Student: How does a small protein grip a site made mostly of β-strands, where backbone groups need hydrogen-bond partners and oily side chains lie among polar ones? The target is the Spore coat protein U domain-containing protein from Acinetobacter.

Its sequence: MKKLFLFLSMLGISSVATAQYCSIDGFSSSELRLQSYQRSQAATSFNITCDKSYSILFNSQNLLSADGMSFVANGPDKLRTKLNLRGANNNLWGVPINQSAAQRQKYIIAVQLLDNPLNGFPAGTYTDQISVDIKF

The starting 72-residue minibinder: QEIEPDPNVVWRFPPGEGRTVRFRLDAELNPDPNAPPVSPAEAQLRSRLEVAEDGDDDAVAVMREMAAESQQ

The predicted pose of the binder on its target:
Amino acid sequence: MKKLFLFLSMLGISSVATAQYCSIDGFSSSELRLQSYQRSQAATSFNITCDKSYSILFNSQNLLSADGMSFVANGPDKLRTKLNLRGANNNLWGVPINQSAAQRQKYIIAVQLLDNPLNGFPAGTYTDQISVDIKF
Amino acid sequence: QEIEPDPNVVWRFPPGEGRTVRFRLDAELNPDPNAPPVSPAEAQLRSRLEVAEDGDDDAVAVMREMAAESQQ
Repeated sequence: MKKLFLFLSMLGISSVATAQYCSIDGFSSSELRLQSYQRSQAATSFNITCDKSYSILFNSQNLLSADGMSFVANGPDKLRTKLNLRGANNNLWGVPINQSAAQRQKYIIAVQLLDNPLNGFPAGTYTDQISVDIKF
Repeated sequence: QEIEPDPNVVWRFPPGEGRTVRFRLDAELNPDPNAPPVSPAEAQLRSRLEVAEDGDDDAVAVMREMAAESQQ
């Protein structure tokens, strides 16, 4: 009986030790929408508060290179995009980035349409998906 | 575990767990066959005006930098 109560107390102490948290808030936009003209742009921003260092990875489903070249696709039809990142220690895509603990560290994802949709691209919805993976 | 980028929500998570935020990126090409074509010069102007109407000053600054670089 006493040994079981002591064990439960030790487990409770261990649970409190995981009270450190990271949080994400302040999304300026829930999605990114480009207009149907060359050089159209969209951006979103958000904040990360974390009391520990963490790893963050910026990626897209259609990512072509670490400098942020990507595309929006409708089946075989592709419109090239340029993805830009601000707020991280570097601006590389597809590569985990180490970040220091911070309160309300702001990140910005911006996208620009590079190809001209008027150059014979069929009508339809062209899509990509941007992902931000956070691990600490 | 995936979380939604909701402007009105604060997401909290413990250390050691991975989280993924996903943003859908769409370009809708649905030209009105009766509308006049958008020239490259008009497209550039619309892009500059679109950027100026964004509500996040830091995001606007990034987009203006991108627009300036693409003038090459």

Tutor: Each mutant is compared with its parent, the best design so far. All structures and binding effects here are model predictions, and experiments might show otherwise.

Student: Does E4F weaken binding?

Tutor: No, predicted binding looks unaffected. Glutamate and phenylalanine at this loop position both merely graze target Phe27, so the ring probably buries little surface. The parent stays.

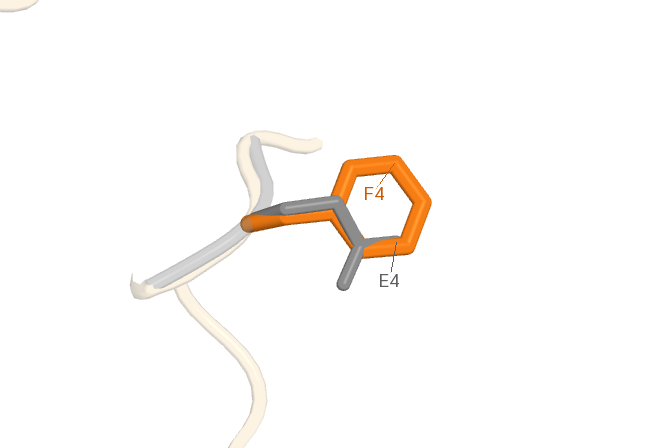
E4F, with the old side chain gray and the new one orange; target residues, blue in close-ups, are too distant to appear here. Only one of the repeated predictions is pictured each time, with dashes for its possible hydrogen bonds; only those that persist from model to model count as bonds in the text.

Student: Do W11Y and L29I together help or hurt?

Tutor: They help, by prediction, and both carry forward. In the binder's first strand, Tyr11 keeps the backbone hydrogen bond to target Ile24 and adds contact with target Phe27. In its second strand, Ile29 still nestles against the target's Leu79, Pro117 and Tyr126. Aromatic packing or isoleucine's preference for strands could contribute, but this pair cannot separate them.

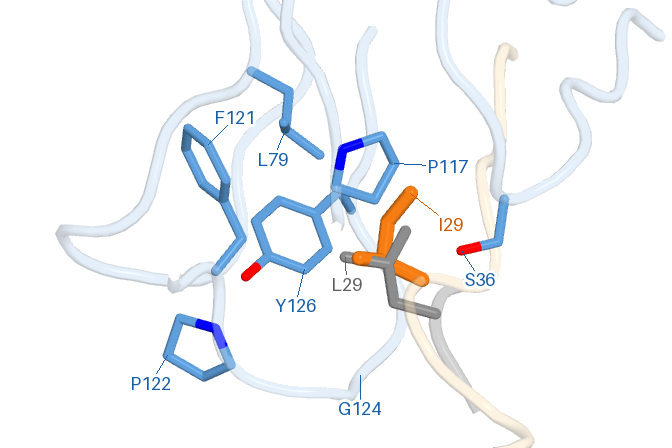
L29I among target Leu79, Pro117 and Tyr126.

Student: Does R22K reduce the binder's affinity for the target?

Tutor: No, computed affinity seems steady. Both long, positive side chains reach from the second strand to lie against target Gln129. The parent is kept.

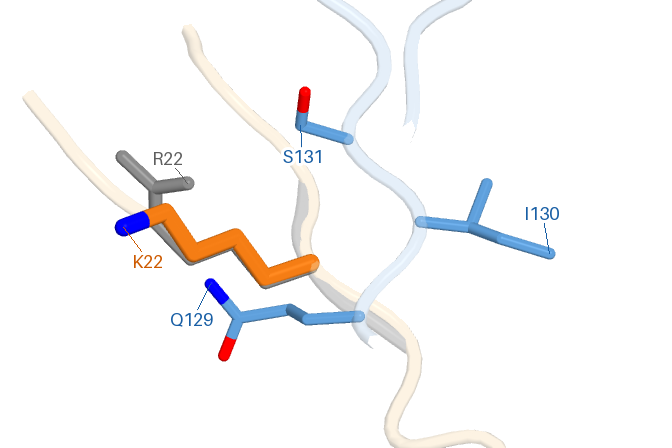
R22K beside target Gln129, Ile130 and Ser131.

Student: Does A67L weaken binding?

Tutor: No, it is predicted to strengthen it. Alanine in the second helix hardly reaches the target, whereas leucine rests against target Arg39 and Gln41, plausibly covering the carbon portions of those polar side chains. This mutant becomes the parent.

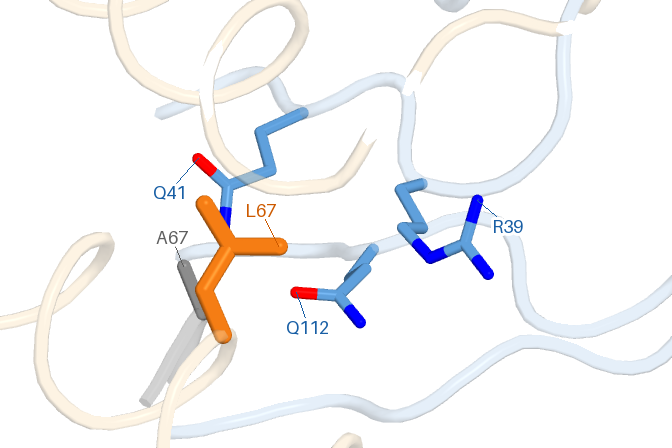
A67L near target Arg39, Gln41 and Gln112.

Student: Does I29L with D54R help or hurt?

Tutor: Neither, in the model, so the parent stands. Binder Leu29 keeps isoleucine's neighbours. In the first helix, Asp54 only skims the target, while arginine hydrogen-bonds to the backbone of target Ser28 and Ala43. Losses elsewhere, including binder Asn30's bond to target Ser36, may balance that gain.

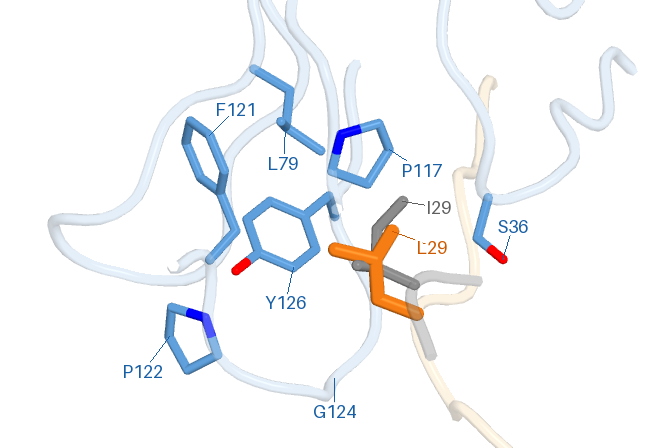
I29L with target Ser36, Leu79 and Tyr126.

Student: Does combining V9A, I29L and D54R reduce affinity?

Tutor: No, predicted affinity seems steady, and nothing carries forward. Binder Leu29 and Arg54 behave as before, and loop position 9 only brushes target Ile24 and Asp25 with either side chain.

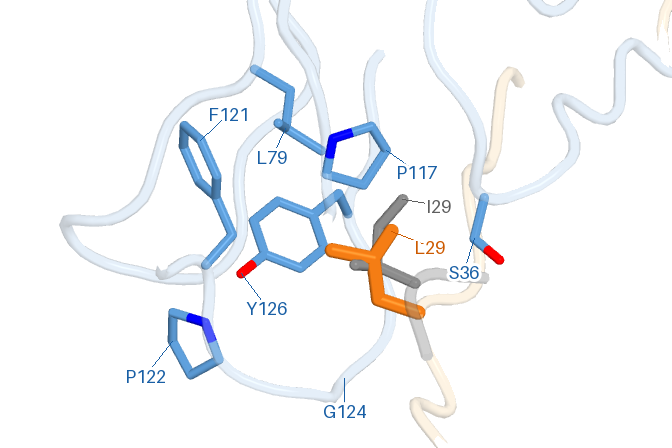
I29L with target Leu79, Pro117 and Gly124.

Student: Do V21N and V62S weaken binding?

Tutor: Yes, the predicted loss is large, and both are dropped. In the second strand, Val21 touches target Phe27 and pairs with target Val132. Asparagine loses that packing and pairs with target Ile134, suggesting the strand slips. In the second helix, Ser62 keeps target Arg86 but loses target Ile108. Both substitutions put polar groups at oily contacts, and either could be responsible.

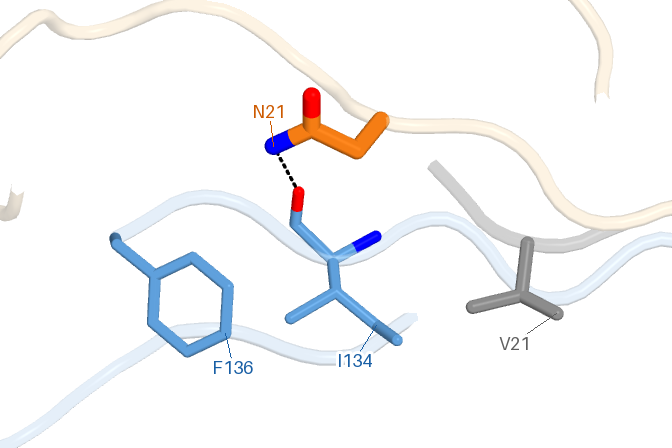
V21N near target Ile134 and Phe136, with the old binder overlaid on the new pose.

Student: Does I29L alone help or hurt?

Tutor: It is predicted to hurt, so isoleucine stays. Leucine keeps the backbone bond to target Gly124 but loses touch with target Ser36. The contact change is small, though isoleucine's branching near the backbone may suit this strand better. It also suggests that D54R compensates for leucine in the earlier combinations.

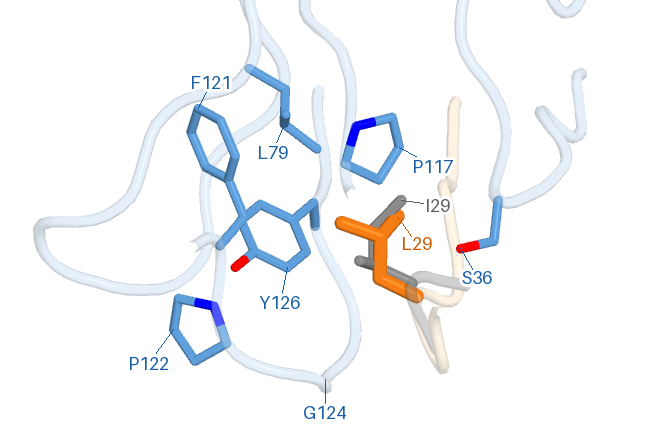
I29L beside target Ser36, Pro117 and Tyr126.

Student: Do G16M, P31L and R46W reduce affinity?

Tutor: Yes, modelled affinity seems to decrease, and the parent remains. Second-strand Gly16 pairs with target Phe136, while methionine finds no lasting contact, perhaps because the backbone needs glycine's flexibility. In the binder's loop, Leu31 gains the target's Phe121 and Tyr126, and first-helix Trp46 stays against target Tyr37. The whole binder also shifts, making blame hard to assign.

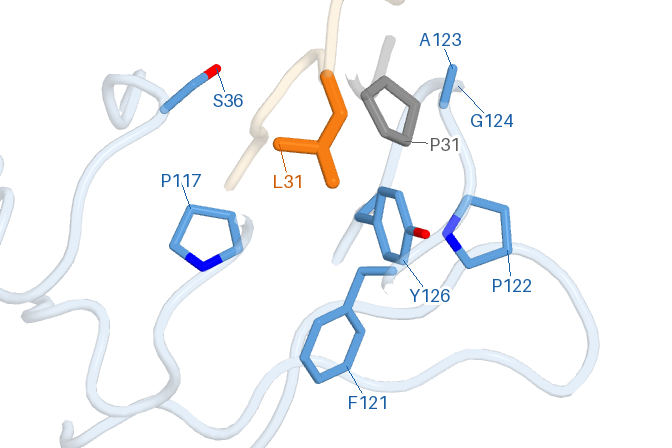
P31L near target Pro117, Phe121 and Tyr126, with the old binder overlaid on the new pose.

Student: Do V9A, D54R and L67A weaken binding?

Tutor: No, they strengthen predicted binding, and all three enter the parent. Binder Ala9 remains peripheral, and Ala67 gives up leucine's packing. Binder Arg54 bonds to the backbone of target Ser28 and Ala43 and touches target Ser29, while binder Gln44 gains contact with target Arg39. Arginine's reach toward backbone carbonyls is a plausible explanation, but no mutant isolates it.

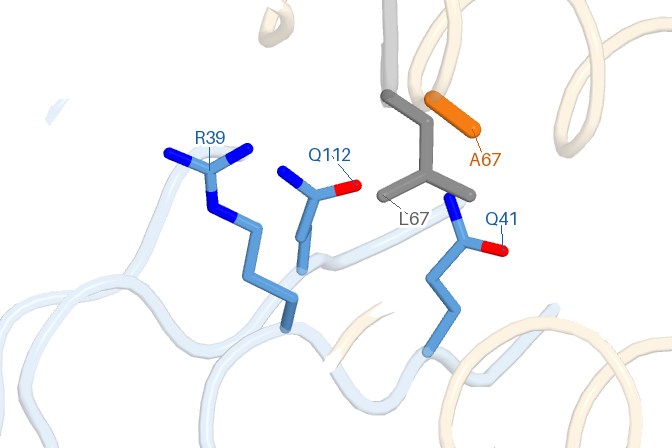
L67A near target Arg39, Gln41 and Gln112.

Student: Do E17F, L25F and S47G help or hurt?

Tutor: Neither, by prediction, so none is kept. Second-strand Phe17 loses a backbone bond to target Phe136, and first-helix Gly47 loses serine's bond to target Gln41. Mid-strand, binder Leu25 sits against target Leu32, Leu34, Val72 and Val111. Phenylalanine moves toward target Phe27, Phe46 and Ile109, where the parent places its Phe23. The contacts don't explain why so much rearrangement costs nothing apparent.

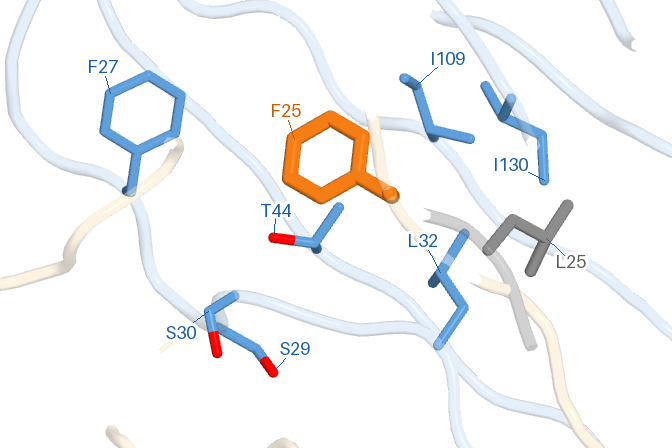
L25F among target Phe27, Leu32 and Ile109, with the old binder overlaid on the new pose.

Student: Does A43S reduce affinity?

Tutor: No, expected affinity seems steady, leaving the parent unchanged. This first-helix serine keeps alanine's contact with target Tyr37 and adds hydrogen bonds to the backbone of target Gln38 and Ser40. Those may only repay the cost of stripping water from its hydroxyl.

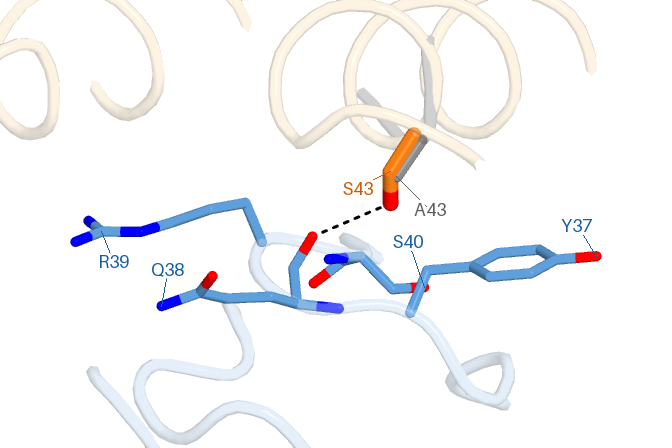
A43S beside target Tyr37, Gln38 and Ser40.

Student: Do L25F and R54N weaken binding?

Tutor: Yes, in the model they do, and neither is retained. The binder shifts, with its Phe25 pairing with target Ile130 instead of Asp128. Its shorter Asn54 loses arginine's bonds to the target backbone. Since L25F is tolerated in another combination, losing arginine may matter here.

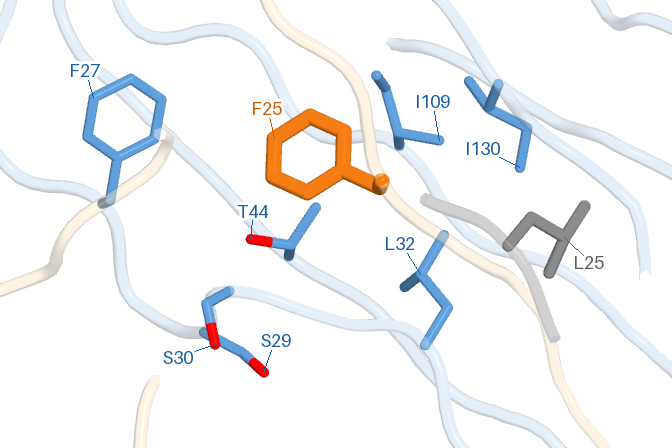
L25F near target Phe27, Thr44 and Ile130, with the old binder overlaid on the new pose.

Student: Does R24P help or hurt?

Tutor: Neither, as predicted here, and the parent holds. This second-strand position trades a salt bridge with target Glu31 for simple contact. Proline often disrupts strands because it lacks an amide hydrogen, yet the backbone bond to target Leu32 survives, presumably through proline's carbonyl.

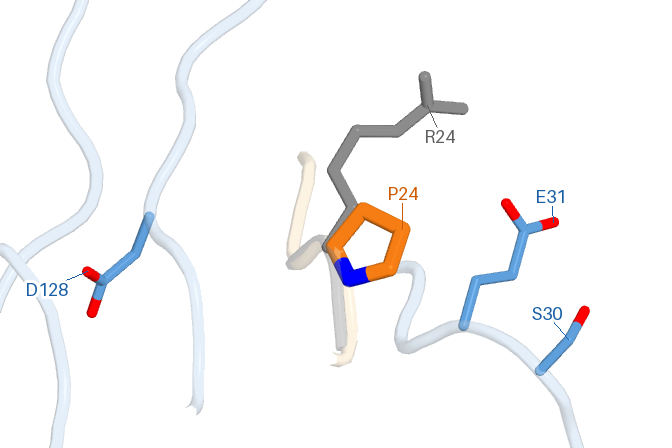
R24P near target Ser30, Glu31 and Asp128.

Student: Do R22Y, R24M and R54W reduce affinity?

Tutor: Yes, computed affinity seems to decrease, so the arginines stay. Binder Tyr22 adds contact with target Ser131, but Met24 loses the salt bridge, and Trp54 touches target Ser29 without arginine's hydrogen bonds. R24P suggests the bridge is dispensable, so position 54 is a suspect, though unproven.

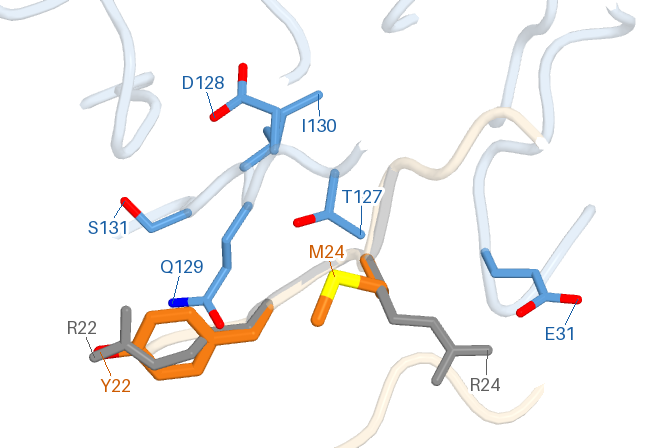
R24M and R22Y near target Glu31, Gln129 and Ser131.

Student: Do R22K, L25F and M63L weaken binding?

Tutor: No, predicted binding looks unaffected, and the parent stays. The binder shifts, its Phe25 again pairing with target Ile130 and its Lys22 meeting target Asp133 instead of Gln129. Second-helix Leu63 keeps methionine's contacts with target Gln41 and Ala43 but loses target Ala42. The strand seems able to adopt another alignment.

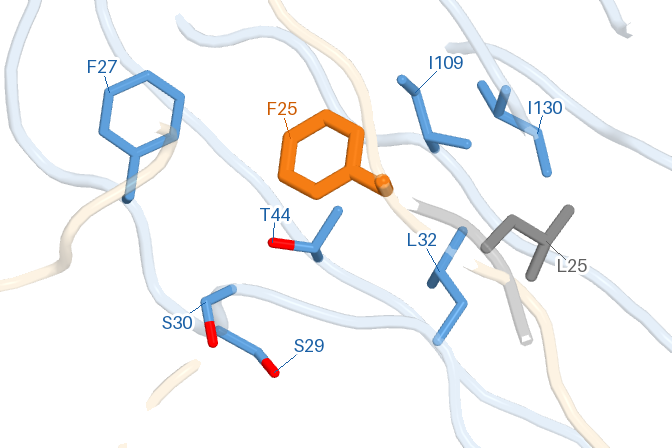
L25F beside target Phe27, Leu32 and Ile130, with the old binder overlaid on the new pose.

Student: Which design comes out best overall?

Tutor: The one carrying V9A, W11Y, L29I and D54R, with position 67 back at alanine. It is predicted to bind far better than the start, with a confidently modelled interface.

Its sequence: QEIEPDPNAVYRFPPGEGRTVRFRLDAEINPDPNAPPVSPAEAQLRSRLEVAERGDDDAVAVMREMAAESQQ

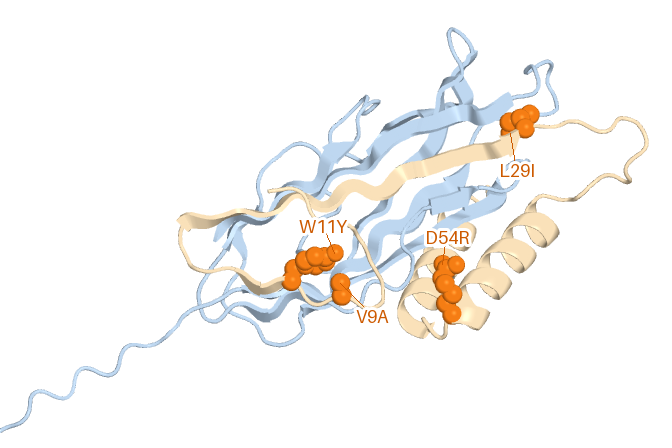
The final complex, with the target pale blue, the binder pale orange and side chains that differ from the start as orange spheres.

Student: What does this target want from a binder?

Tutor: The predictions favor strands that pair with the target's backbone while covering its oily surface. On the binder, that means aromatic rings at 11, 13 and 23, valine at 21, leucine at 25, and isoleucine over leucine at 29.

Around the binder's helices, the favored design has nonpolar Val62, Met63 and Met66, and a long hydrogen-bond donor, arginine, at 54. Its Asp56 and Asp58 meet target Lys106, and its Glu65 meets target Arg86, though no mutant tests these salt bridges. Leucine at 67 helps on its own, but the best design does without it.

The predictions disfavor making binder positions 21 and 62 polar together, and the combinations that replace its Gly16 or Arg54. Mutants with phenylalanine at 25 realign the strand without gain, and extra hydrogen bonds at binder position 43 bring no predicted benefit.